Q: What is the target, and where does the antibody meet it?

A: It is the RNase III domain of Ribonuclease 3 from Syntrophobacter fumaroxidans. The modelled site spans helical surfaces and a connecting loop.

Q: Here is the target sequence: LEALQNLLGYRFGDEGLLHRALVHRSYLHENPHLDEKDNETLEFLGDAVLGLAISHFLLEQFPDYNEGELSRLRSAIVNERELTRIAVELNLGEYLLLGKGEEMTGGRRKASLLADSLEALLASIYLDGG

And here is the starting antibody Fv: VH: QVQLQESGPGLVKPSETLSLTCTVSGFTSFLEVLHWVRQAPGKGLEWLGVIIAGGVTEYNTPFTSRLTISVDTSKNQFSLKLSSVTAADTAVYYCARQVSSHFAHWGQGTLVTVSS VL: EIVLTQSPDFQSVTPKEKVTITCRASQSVSKSLHWYQQKPDQSPKLLIKHASQSASGIPSRFSGSGSGTDFTLTINSLEAEDAATYYCQQLHRDPSTFGQGTKLEIK

The two are predicted to dock like this:
Amino acid sequence: LEALQNLLGYRFGDEGLLHRALVHRSYLHENPHLDEKDNETLEFLGDAVLGLAISHFLLEQFPDYNEGELSRLRSAIVNERELTRIAVELNLGEYLLLGKGEEMTGGRRKASLLADSLEALLASIYLDGG
Amino acid sequence: QVQLQESGPGLVKPSETLSLTCTVSGFTSFLEVLHWVRQAPGKGLEWLGVIIAGGVTEYNTPFTSRLTISVDTSKNQFSLKLSSVTAADTAVYYCARQVSSHFAHWGQGTLVTVSS
Amino acid sequence: EIVLTQSPDFQSVTPKEKVTITCRASQSVSKSLHWYQQKPDQSPKLLIKHASQSASGIPSRFSGSGSGTDFTLTINSLEAEDAATYYCQQLHRDPSTFGQGTKLEIK
């Protein structure tokens, strides 16, 4: 996890948040004795954090755009394809904790898992630093 | 501080493609709004186009068939390609970073001459 | 396309005089009008943002005013170092456009 923090340029105060962002539900399903949480509720928060950050950025950059124009730009920036591309550049798939079944079907490279994990990671950064 | 640096060949032959790179340093955000502007010798500033860091582009109308602006976020590099150039494309090319609807940071500019 | 027309195109002025440069937009740009200074062989430098707000580090002798279609850059008590070409710029709507420039020379 040290290498991932180096790539992010961010150091966690609570590394448990970083760990949780990387835990896919399939991992816990195949390891029921672990008393851990997957990243799904972090992904939920991360979607809101990302939406807020992008909306604030667009409002500052395009003060004369109406809501429809701003929403169109936000949708073009915040989508699975773009989040997946960023997750690949961070090599995030190598850090995911996956169940055996998910690993064997190529889960580390699935766009949905990569995008969801990036959102969960954003949420963990937000909770750790505020 | 944010710094921008243009690079690319200074001489391009007519009908070929002009290719430039703008390297951005001094920040880590993928949320950039970067513009390309050019200035022919002795002339004013001409806006070419913009890229928002997610890859959304808009081009000035005369250039829509010849201009491509792209980004490589892994290298913090923005690229401009202008195809089918003529002597009229000889200019100093600038990249500029937008903050709140104005161009807060400019590169030093690079002269591209289109000549045989 | 929003056309920006500056006036004058050129002015030769004496040090310490007040200089006024105007920029007229073909349609409203609200306050999304910015002023840049460009010295020979240099990149443009932001002077005034959002019609009237000084950029960081800009001498107080530079000021801007206006909204909508009519904008003014004023240099109170011109100094020799102010010899340059001045451009207005809008990014209210794509495409962003610049005025044709106003060249100031110092006698």

How do they fit together?

A: With each chain numbered sequentially, VH covers target I54, F57, F62, L73 and I86 and hydrogen-bonds to target Q61, while VL meets target D64. All structures and binding effects here are computed, and only experiments could confirm them.

Q: Call the best design so far the parent sequence. What does VH L31F do to it?

A: It is predicted to strengthen binding and is carried forward. Both side chains at this CDR-H1 position rest against target I54 and F57, and VL R93 gains contact with target Y65. An aromatic ring may suit that hydrophobic patch, though the unchanged partners leave the reason uncertain.

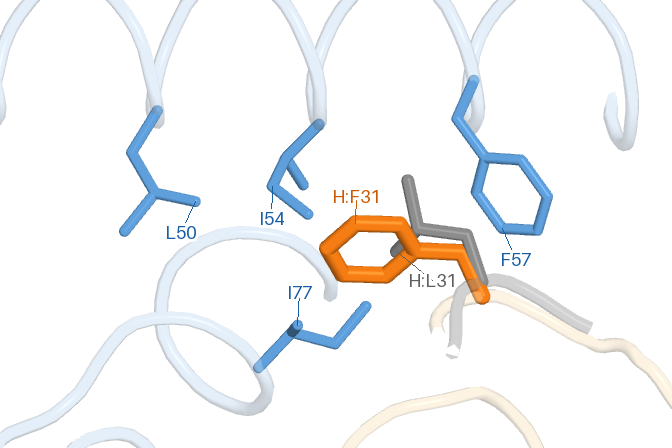
VH L31F beside target L50, I54, F57 and I77, with the old side chain gray, the new one orange and target residues blue. Each close-up shows one of several predicted models, with close polar atoms joined by dashes; the text follows the consensus of the predictions, so the two can differ.

Q: What about VH S100K, in CDR-H3?

A: It comes out ahead in the prediction and is kept. The backbone hydrogen bond to target Q61 persists, and neighbouring VH S101 gains hydrogen bonds and packing with that glutamine. Lysine forms no salt bridge, so it may help by adjusting how the loop sits.

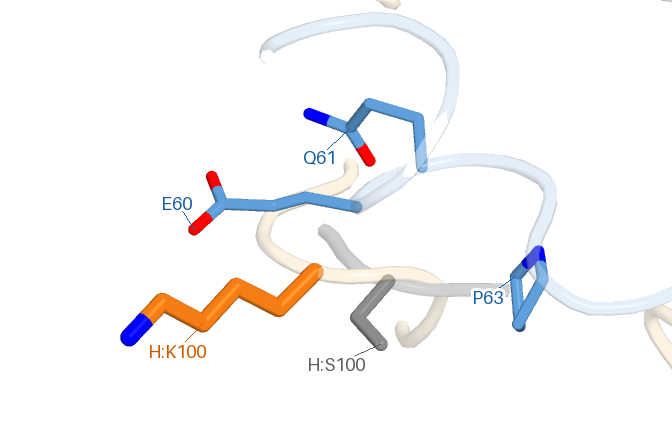
VH S100K with target E60, Q61 and P63.

Q: And returning to leucine with VH F31L?

A: The prediction is about level, so phenylalanine stays. Leucine covers the same target pair, I54 and F57. With VH K100 present, either hydrophobic side chain seems sufficient.

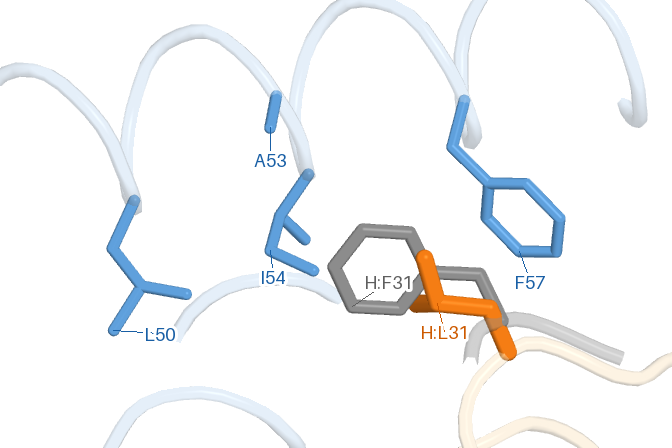
VH F31L with target L50, A53, I54 and F57.

Q: How does VL S54L fare?

A: It is predicted to be tolerated, without benefit, and the parent sequence stands. Neither residue at this CDR-L2 position keeps in contact with the target, so the added hydrophobic surface presumably has nothing to engage.

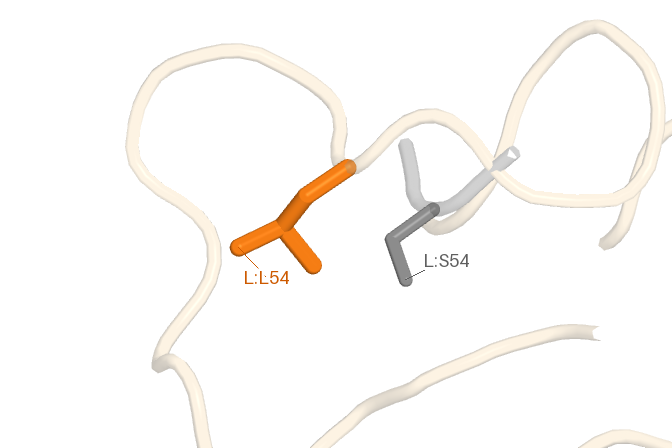
VL S54L, with no target residue near enough to be drawn.

Q: What happens with VH E32R?

A: It is predicted to be severely damaging and is dropped. The CDR-H1 glutamate only grazes target F57, yet with arginine the complex cannot be modelled reliably. A long, positive side chain might disturb the loop, but there are no new contacts to check that against.

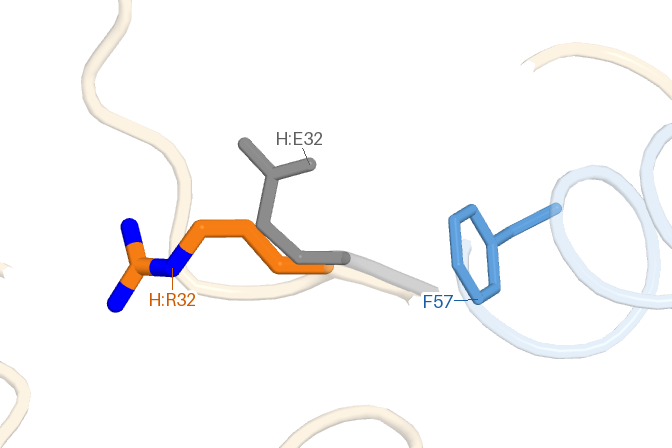
VH E32R with target F57.

Q: And VH G54W, in CDR-H2?

A: The predicted effect is neutral, and glycine stays. Where glycine merely brushes target E82, tryptophan lies against target L50, I77, L83 and I86, with a backbone hydrogen bond to target R85. Meanwhile VH S101 loses its packing and a hydrogen bond with target Q61, which may cancel the benefit of burying the ring.

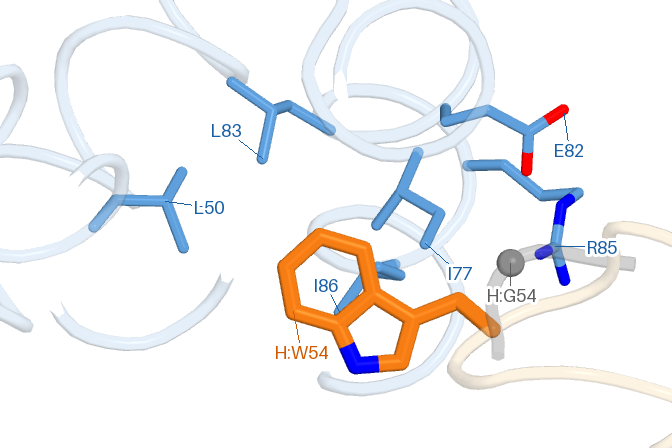
VH G54W with target L50, I77, E82, L83, R85 and I86.

Q: What does VH Q98N do?

A: It comes out far behind in the prediction and is discarded. This CDR-H3 glutamine nestles against target Q61 and hydrogen-bonds to both its backbone and side chain. With asparagine, no dependable binding arrangement emerges. The amide is the same but the side chain is one carbon shorter, so reach probably matters.

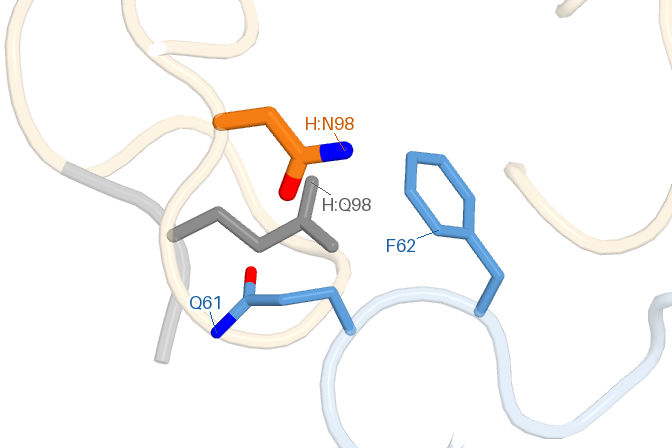
VH Q98N with target Q61 and F62.

Q: How about VH V99N together with VL S30G?

A: The pair is predicted to weaken binding, and neither is kept. VH position 99, in CDR-H3, skims target Q61 before and after, while VL position 30, in CDR-L1, loses its faint contact with target D64. VH I52 gains contact with target F57, but VH S101 loses its hold on target Q61. That loss may explain the result, though this trial cannot assign it to either edit.

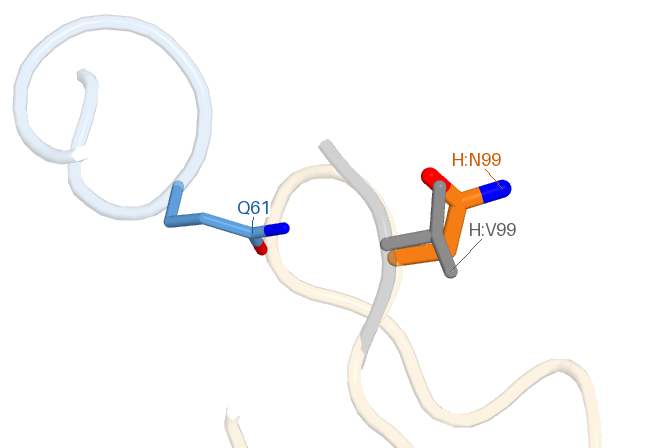
VH V99N with target Q61.

Q: What about VL S32H, in CDR-L1?

A: The predicted effect is strongly negative, so serine remains. Histidine still hydrogen-bonds to target D64 and adds packing there and on target P63, while VH gains contacts with target E60 and E89. However, VL R93 loses its bond to the target D64 backbone, and VH S101 loosens from target Q61. The larger ring probably crowds its neighbours out of position.

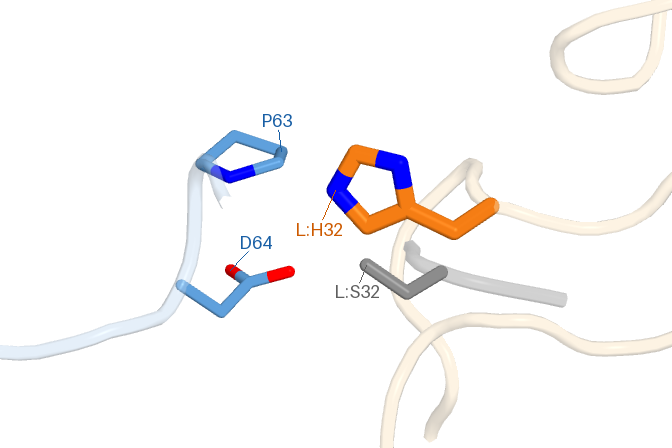
VL S32H with target P63 and D64.

Q: And VH S101L?

A: It is predicted to weaken binding greatly and is set aside. Serine fits against target Q61 and P63 and hydrogen-bonds to the former, whereas the leucine variant cannot be placed on the target with confidence. There is probably too little room for a branched side chain.

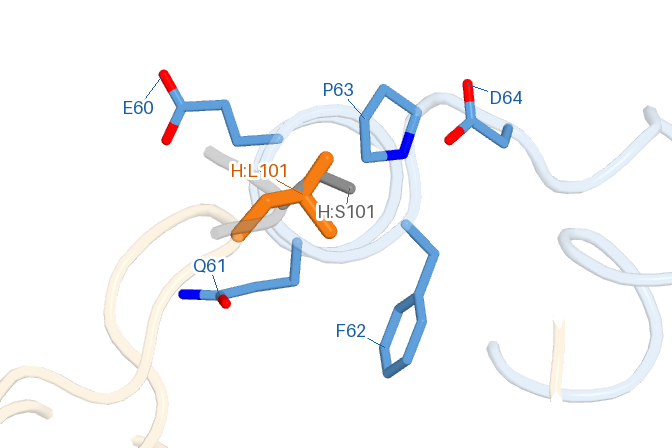
VH S101L with target E60, Q61, F62, P63 and D64.

Q: What if VH F31L is combined with VH S101G?

A: The combination is predicted to be advantageous, and both edits enter the parent sequence. Leucine retains the contacts with target I54 and F57. Glycine keeps only a backbone hydrogen bond to target Q61, while VH K100 settles against target E60 and VH V56 leaves target A76. Since F31L alone is neutral in the same parent sequence, glycine is the likelier contributor, perhaps by letting CDR-H3 fit more closely, although it is not tried alone.

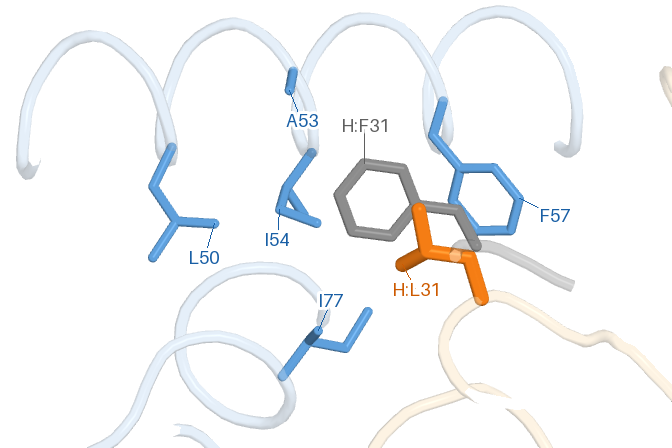
VH F31L with target L50, A53, I54, F57 and I77.

Q: How does VL H92Q, in CDR-L3, compare?

A: It falls far behind in the prediction, so histidine is retained. Glutamine still touches target D64 but lacks histidine's hydrogen bond, and VL S32 and R93 lose their bonds to that residue too. VH K100 leaves target E60, while VH V56 regains target A76. Histidine appears to organize the polar network around the aspartate.

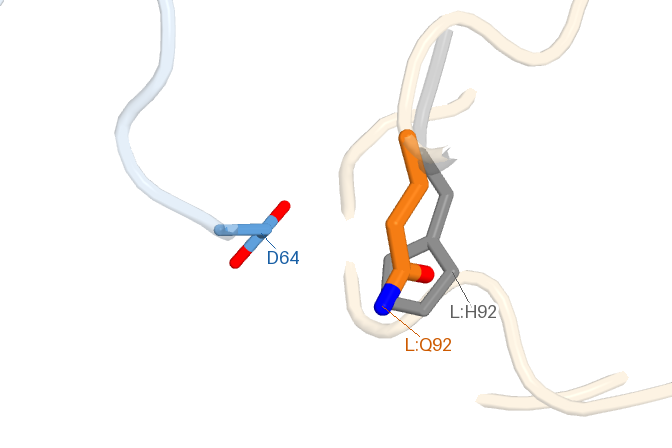
VL H92Q with target D64.

Q: What about VH G54N?

A: Predicted binding is essentially unchanged, and the edit is not adopted. Glycine's glancing contacts with target A76, I77 and E82 give way to a hydrogen bond to the I77 backbone and packing against E82. VH V56 also picks up target A76. As with tryptophan, extra contacts here bring no clear advantage.

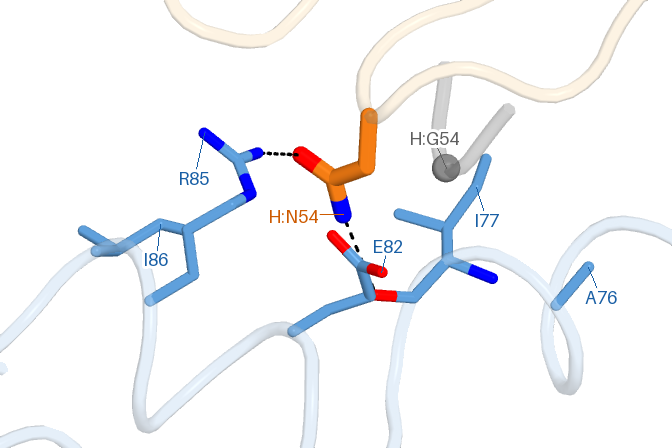
VH G54N with target A76, I77, E82, R85 and I86.

Q: And VH E32Y?

A: The predicted effect is positive, and tyrosine joins the parent sequence. Like glutamate, it only grazes target F57, so the contacts do not explain the gain. The negative charge seems dispensable, which suggests that arginine's penalty comes from its own charge or shape.

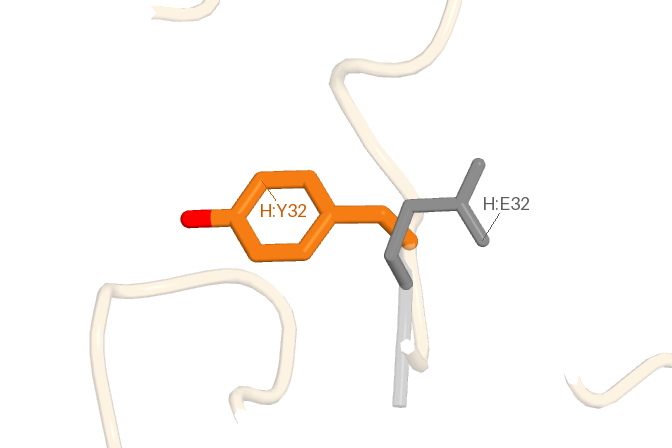
VH E32Y, with no target residue near enough to be drawn.

Q: What does VL R93K do?

A: It comes out about even in the prediction, so arginine stays. In CDR-L3, arginine bonds to the target D64 backbone, leans on target Y65 and forms a salt bridge with target E69. Lysine sustains none of these, and VH loses packing on target E60 and E89. A new salt bridge from VH E58 to target R72 and a hydrogen bond from VL D94 to target Y65 may compensate.

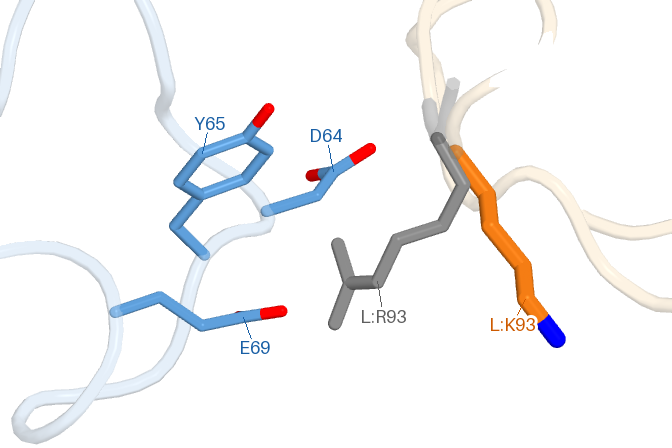
VL R93K with target D64, Y65 and E69.

Q: Which design is best overall?

A: The one carrying VH E32Y, S100K and S101G, with VL unchanged. It comes out far ahead of the start in the prediction, with a confidently modelled interface.

Its sequence is: VH: QVQLQESGPGLVKPSETLSLTCTVSGFTSFLYVLHWVRQAPGKGLEWLGVIIAGGVTEYNTPFTSRLTISVDTSKNQFSLKLSSVTAADTAVYYCARQVKGHFAHWGQGTLVTVSS VL: EIVLTQSPDFQSVTPKEKVTITCRASQSVSKSLHWYQQKPDQSPKLLIKHASQSASGIPSRFSGSGSGTDFTLTINSLEAEDAATYYCQQLHRDPSTFGQGTKLEIK

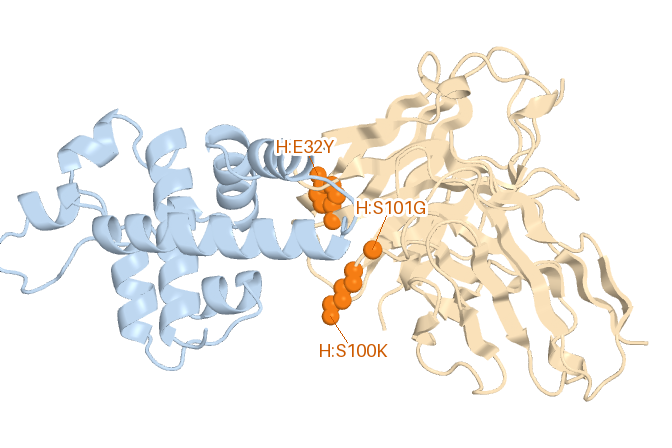
The whole final complex, with the target pale blue, the binder pale orange and side chains that differ from the start as orange spheres.

Q: What does this target want from a binder?

A: The predictions favor hydrophobic cover from VH F30, V33, I52, A53 and V56, with leucine or phenylalanine at VH 31, alongside two polar anchors. At target Q61, they favor the reach of VH Q98 and backbone hydrogen bonds from VH K100 and a tiny VH 101. At target D64, they favor small VL S32 and hydrogen-bonding VL H92, with arginine or lysine tolerated at VL 93. Tyrosine is preferred at VH 32.

They disfavor arginine at VH 32, shortening VH Q98, bulk at VH 101 or VL 32, glutamine at VL 92, and VH V99N paired with VL S30G. Preserving the two anchors appears to matter more than adding contacts.